# Side-chain preferences of a nanobody modelled against CheD 2

The target is the probable chemoreceptor glutamine deamidase CheD 2 of *Syntrophus aciditrophicus*. Its site combines strands rich in aromatic and other nonpolar residues, their adjoining loops, and a helical surface bearing glutamates. All structures and binding effects described here are computed, and none is measured.

Target sequence: MNSKAIKPSCEYFLLPGYIFMSPEPYLISTVVGSSVAVALWDADSKLGGMLSFLYPFRESSAESTAIYGNVAITYMVRMFREEGAKKKNLRSQIFGGAESDCCEADQIAHENVKTARSVLKKHGIKVISEDVGGRLGRKIVYNTFQNEALIYKVNTLRNSDWYPYDGQGRQA

Starting nanobody (VHH) sequence: AVQLQASGGGFVQPGGSLRLSCAASGFTFSQYIMGWFRQAPGKEREFVSFIAWSGGRTDYADSVKGRFTISRDNSKNTVYLQMNSLRAEDTATYYCAAKTKDVYTGSGTTYTEYDYWGQGTQVTVSS

Co-folded model of the target and the binder:
């Protein structure tokens, strides 16, 4: 019996529109508002990863990128499958989709969550946890080795909490 | 100490074939994506191919697709590059490289952050 938990020594800060995957234990940090992050984990090999997307979907084309949920999730599932992971052994977790007072922002948040659920279901991948919706932003630290997430819900995200997400070049 | 030892280069005529090998030590080989890069004198190093952890996921530069094949043997801690139909423009020093993570954006994915690099092996294609 190993009485000590293995603590990842490597950290990665996940930007929106990116997919990160590694067989090494990582702490993956990310921030989501109306955006959605999805953790994917192979229970058999402990291969883990996380993606973050801003918009729900785009038709597949040369211009499609991982900022769209359907593209990001489909591609990450393919990456795991090509590494030999079986769908029955994959576990997913969905985070984000915080709603705002603006009707259009609420629609995007809701559609992002709906897309994550729909695409994962289409691929036959079990969603073992969700922390979605509500009105609070989330700071997430995901441990890929243990498939565990710490979630910090906040009323207000500072500019430093959105850096390096914002592509805006600002820091708090 | 991490070591990546590339070998198998040499002199070959156009249309010929070579097989490069890269033997790895000092890290858990199966946890690393392996890549091949090349650099001709006076030119920037360019991506040739990579192969992910299990060997099931590969990619190639457009200039070598259909001619080069990357493979790995995790039991021997070795990655290979089979180079067929060689051309004069394939002349370069070929380097193997290793990294533990994959970052992808859907378009414009970069392969710039390899952690370890071998010393290289020279391939010369000339008549």
């Amino acid at each position: 019996m190993n009485s000590k938990a293995i603590k990842p020594s490597c950290e990665y800060f996940l930007l929106p529109g990116y997919i990160f995957m590694s067989p090494e234990p990582y702490l993956i940090s990310t921030v989501v508002g109306s955006s959605v992050a999805v953790a994917l984990w192979d229970a058999d090999s402990k291969l883990g990863g996380m993606l973050s997307f801003l918009y729900p979907f785009r038709e597949s084309s040369a211009e499609s990128t991982a900022i769209y949920g359907n593209v990001a999730i489909t591609y990450m599932v393919r990456m795991f499958r090509e590494e030999g992971a079986k769908k029955k052994n994959l576990r997913s977790q969905i985070f984000g989709g915080a709603e705002s007072d603006c009707c259009e922002a609420d629609q995007i948040a809701h559609e992002n969550v709906k897309t994550a659920r729909s695409v994962l279901k289409k691929h036959g991948i079990k969603v073992i946890s969700e922390d979605v919706g509500g009105r609070l932003g989330r700071k997430i630290v995901y441990n890929t080795f243990q498939n565990e997430a710490l979630i910090y819900k906040v009323n207000t995200l500072r500019n430093s909490d959105w850096y390096p997400y914002d592509g805006q070049g600002r820091q708090a | 100490a991490v070591q990546l030892q590339a070998s198998g280069g040499g002199f070959v005529q156009p249309g010929g074939s070579l097989r490069l090998s890269c033997a790895a030590s000092g890290f858990t080989f199966s946890q690393y994506i392996m890549g091949w890069f090349r650099q001709a004198p006076g030119k920037e190093r360019e991506f040739v191919s990579f192969i992910a952890w299990s060997g099931g996921r590969t990619d190639y530069a457009d200039s070598v697709k259909g001619r080069f094949t990357i493979s790995r043997d995790n039991s021997k801690n070795t990655v290979y590059l089979q180079m067929n139909s060689l051309r004069a423009e394939d002349t370069a020093t070929y380097y193997c490289a290793a990294k533990t993570k994959d970052v992808y954006t859907g378009s414009g994915t970069t392969y710039t952050e390899y952690d370890y690099w071998g010393q290289g092996t020279q391939v010369t294609v000339s008549s």

Numbering is sequential along each chain and follows no antibody scheme. In the starting model, the binder's CDR3 forms backbone hydrogen bonds with target I19, M21 and A66, while CDR2 lies against target M21 to P23 and the helical residues M79, E82 and E83. Each design is made from, and compared with, the best so far, called the incumbent.

## The strand surface and its borders

The first design combines binder substitutions G56→H and K101→L. G56, in CDR2, only grazes target E82, while K101, in CDR3, rests against target F20. If the binder acquires both, the complex is predicted to be less stable. No reliable pose emerges, and the loss cannot be assigned to either substitution.

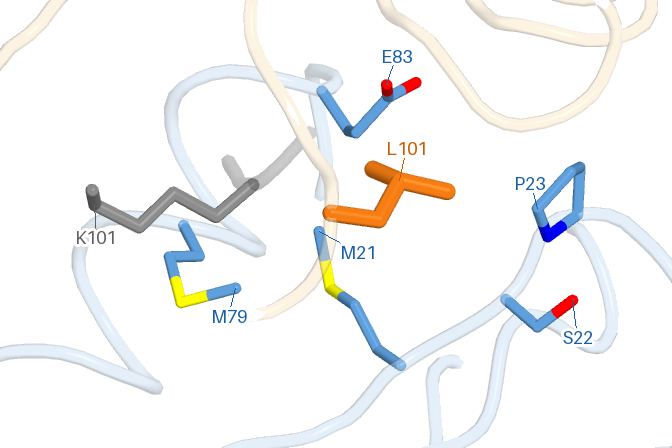
K101→L near target M21, S22, P23, M79 and E83, with the old binder overlaid on the new pose, the old side chain gray, the new one orange and target residues blue. Dashes in these pictures mark polar contacts in a single prediction; some don't hold up in repeat predictions, and the text doesn't count them.

The next design pairs W53→H with K101→H. Binder W53, in CDR2, lies against target M21, S22, P23 and E83, and K101 against target F20. Introduced into the incumbent, the pair produces a loss in predicted binding. The binder cannot be placed with confidence. Histidine may cover less of the target than tryptophan does, though the two effects are not separated.

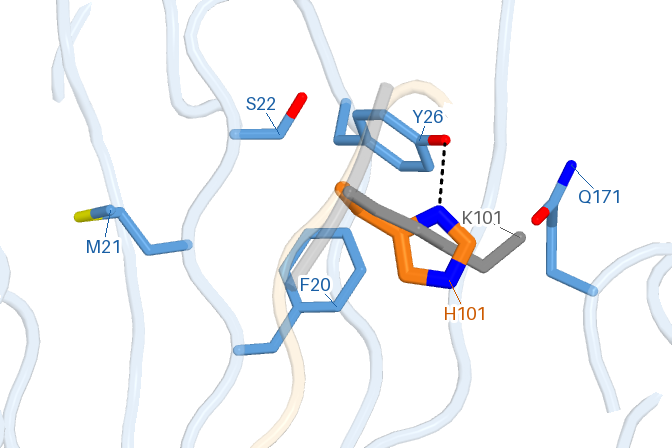
K101→H with target F20, M21, S22, Y26 and Q171.

K101→Q and D102→W alter adjacent CDR3 residues. Beside the contact between K101 and target F20, binder D102 touches target M79 and shares a backbone hydrogen bond with target M21. The prediction is no appreciable difference, so the starting design stays. Q101 keeps the F20 contact and hydrogen-bonds to target Y26, while W102 keeps the aspartate's contacts and reaches target Y75. Either these additions matter little or the substitutions offset each other.

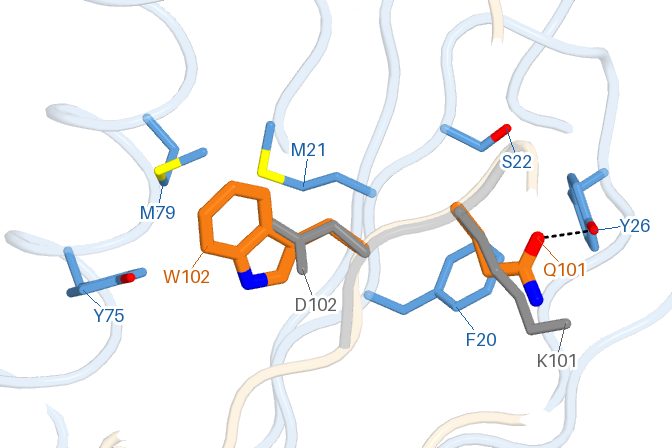
K101→Q and D102→W with target F20, M21, S22, Y26, Y75 and M79.

Another design joins Q31→K to K101→R. Binder Q31, in CDR1, scarcely reaches target P23 and E24, and K101 again starts from its contact with target F20. The pair is a large gain for predicted binding, and this design becomes the incumbent. K31 settles against P23 and E24, forming a salt bridge with the latter, while R101 spans target F20 and Y26. Both charge pairing and the fit of a flat guanidinium group against aromatic rings may contribute.

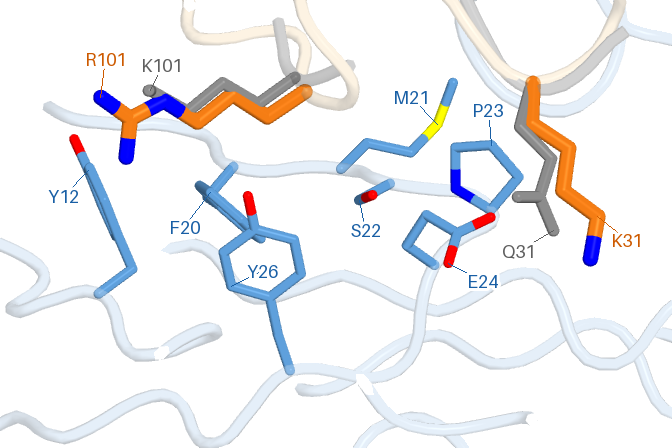
Q31→K and K101→R with target Y12, F20, M21, S22, P23, E24 and Y26.

R101→L changes only the binder arginine lying across target F20 and Y26. With this substitution, the complex is expected to be far less stable. There is no dependable pose to inspect, but hydrophobicity alone seems insufficient here, perhaps because these rings favor a long, positively charged neighbor.

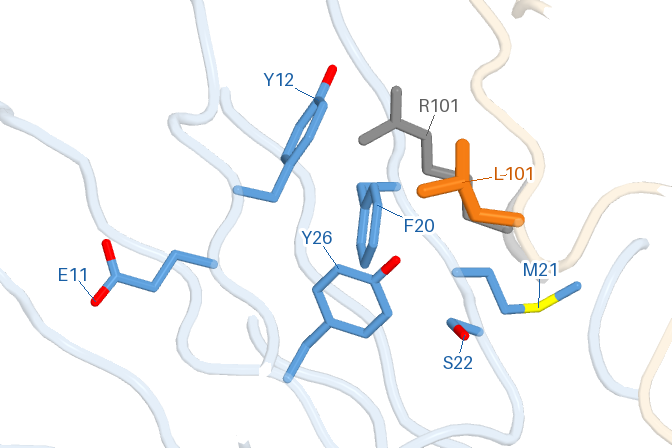
R101→L with target E11, Y12, F20, M21, S22 and Y26.

## CDR2 and the helical glutamates

A52→V enlarges a binder residue in marginal contact with target E83. In the incumbent, it produces no net change in predicted binding and is not kept. Valine also only brushes E83 and has no polar group to offer its carboxylate. New contacts appear near the target's N terminus, without evident benefit.

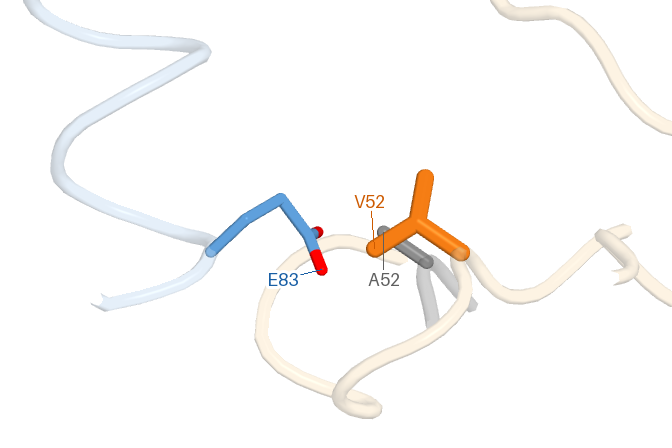
A52→V with target E83.

W53→V replaces the binder indole that covers target M21, S22, P23 and E83. The computed verdict is far worse. No trustworthy pose results, but a small branched side chain probably cannot span strand, loop and helix as tryptophan does.

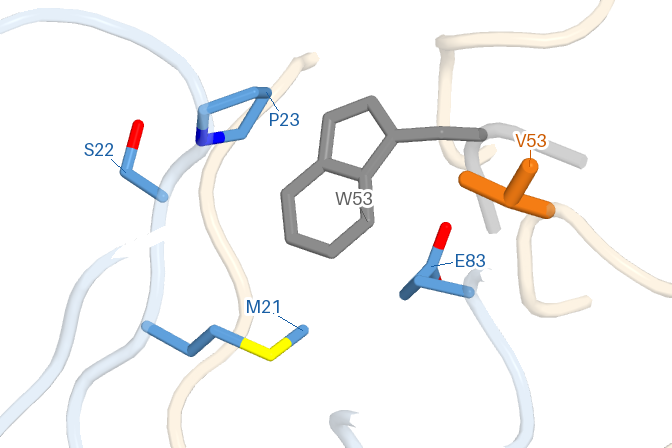
W53→V with target M21, S22, P23 and E83.

A52→T returns to the binder alanine at the fringe of target E83. It is a gain for predicted binding and is carried forward. T52 hydrogen-bonds to E83, and binder R57 gains a salt bridge with target E82. Since the similarly sized valine makes no difference, the hydroxyl is the likely cause.

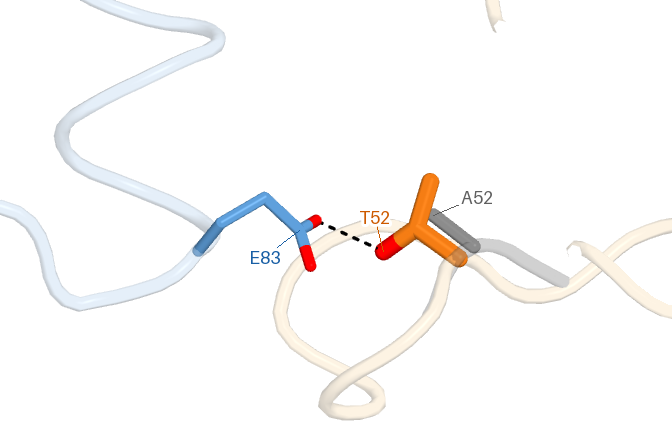
A52→T with target E83.

## CDR3 between strand and helix

D102→S shortens the binder residue that touches target M79 and pairs with the backbone of target M21. With serine in place, the modelled complex is about as stable as before, and the incumbent stands. The backbone bond survives while the M79 contact disappears, suggesting that the aspartate side chain contributes little overall.

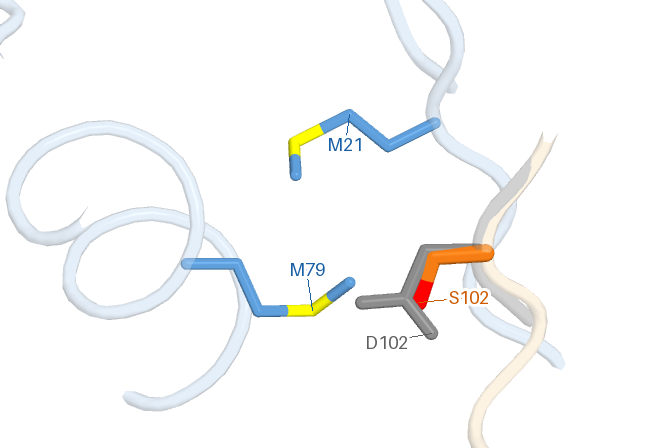
D102→S with target M21 and M79.

D102→I puts a branched hydrocarbon at the same binder position, beside target M21 and M79. It leaves predicted binding essentially unchanged and is not adopted. Isoleucine preserves the backbone bond and the M79 contact but finds no new partner, so exchanging charge for nonpolar surface appears insufficient.

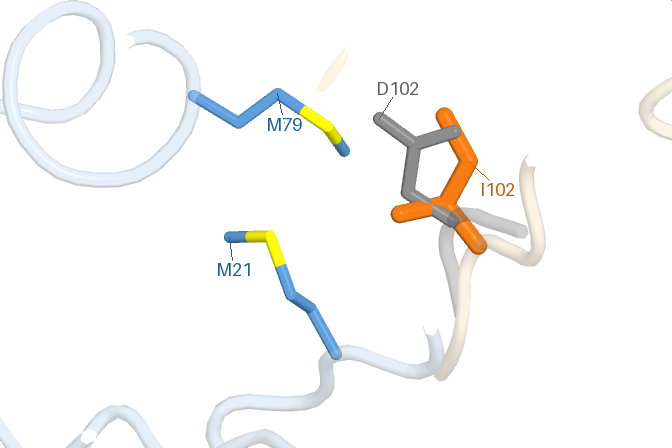
D102→I with target M21 and M79.

D102→W, this time alone, replaces the aspartate that meets target M21 and M79. The computed verdict is better, and the design becomes the incumbent. W102 retains the backbone bond, lies against target M21, Y75 and M79, and hydrogen-bonds to Y75, as binder R57 now does too. The indole plausibly bridges a gap that smaller residues leave open. Its earlier neutral result may reflect the accompanying K101→Q or other differences in that binder.

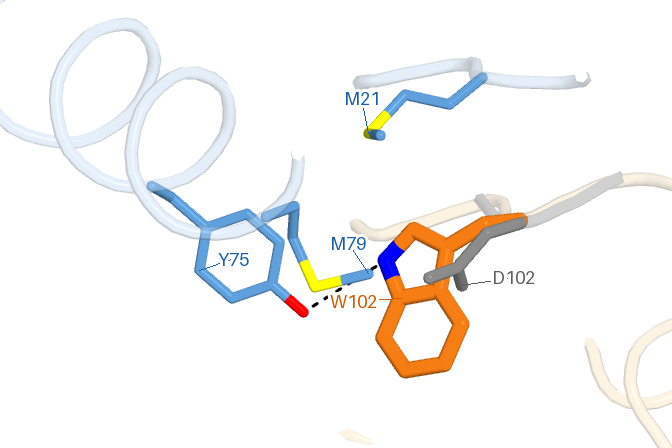
D102→W with target M21, Y75 and M79.

## The acidic and aromatic patches

T52→A removes the binder hydroxyl bonded to target E83. It is a loss for predicted binding, so threonine stays. Alanine hardly reaches E83, and binder R57 loses its hydrogen bond to target Y75. This supports a role for the hydroxyl even with W102 present.

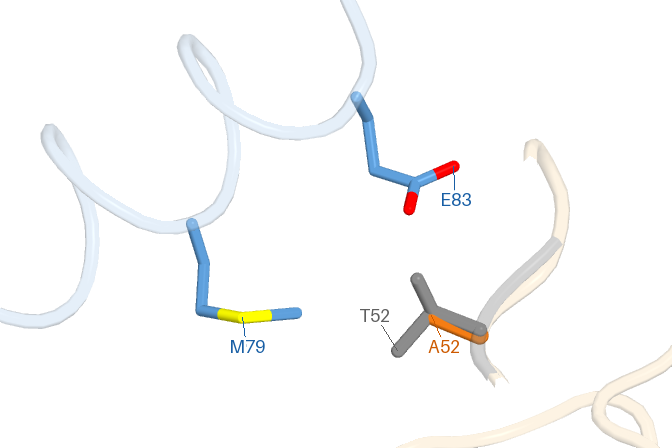
T52→A with target M79 and E83.

R101→Y replaces a binder arginine that, in the current incumbent's model, rests only on target F20. If the binder takes on tyrosine, the complex is predicted to be less stable, and arginine is retained. Y101 touches both F20 and target Y26, while binder T100 trades a hydrogen bond with target S22 for one with Y26. The contacts alone do not explain the loss, though the missing positive charge might.

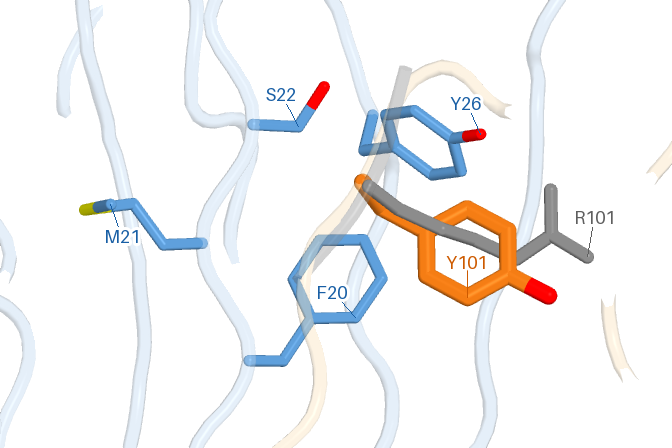
R101→Y with target F20, M21, S22 and Y26.

W53→H and R57→Y change CDR2 together. Binder W53 now contacts target M21, P23, L47 and E83, while R57 touches target M79, hydrogen-bonds to Y75 and forms a salt bridge with E82. Introduced into the incumbent, the pair produces a large loss in predicted binding. The pose is uncertain. The result agrees with the other replacements of W53, but the share due to R57→Y is unknown.

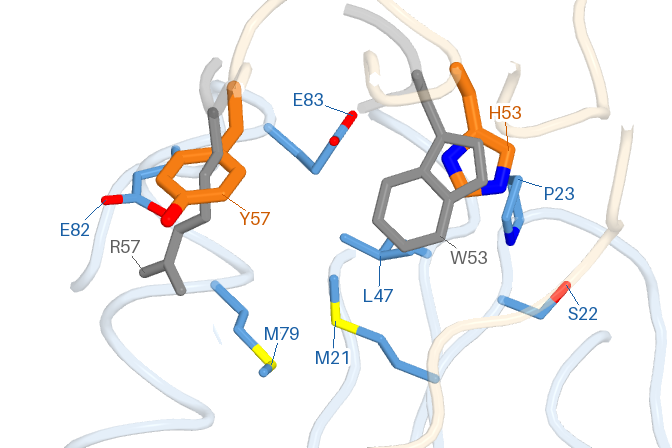
W53→H and R57→Y with target M21, S22, P23, L47, M79, E82 and E83.

## The interface as a whole

The best design carries Q31→K, A52→T, K101→R and D102→W. It is predicted to bind far better than the start, and its interface is modelled with confidence.

Its sequence: AVQLQASGGGFVQPGGSLRLSCAASGFTFSKYIMGWFRQAPGKEREFVSFITWSGGRTDYADSVKGRFTISRDNSKNTVYLQMNSLRAEDTATYYCAAKTRWVYTGSGTTYTEYDYWGQGTQVTVSS

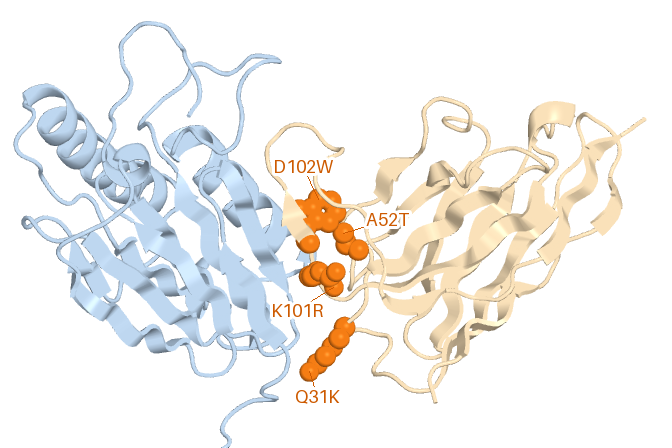
The whole final complex, with the target pale blue, the binder pale orange and side chains that differ from the start as orange spheres.

The predictions favor a CDR3 that pairs with the target backbone at I19, M21 and A66, with binder V103, Y104 and T105 covering target Y12, Y18, F20 and Y75, although these binder residues are never varied. At binder position 102, the preference is for a large aromatic side chain that reaches target Y75, with serine and isoleucine offering no advantage over aspartate. At position 101, beside target F20, arginine is preferred to tyrosine and strongly preferred to leucine. Its advantage over lysine is seen only together with binder K31, whose salt bridge to target E24 is absent from the final model.

In CDR2, the predictions favor tryptophan at position 53 and a small hydrogen-bond donor at position 52, which joins binder S54 in engaging target E83. Binder R57 complements target E82, though it is never tested alone. The changes to avoid, on this computed evidence, are shrinking binder W53, removing the hydroxyl of T52 and exchanging R101 for an uncharged, hydrophobic side chain.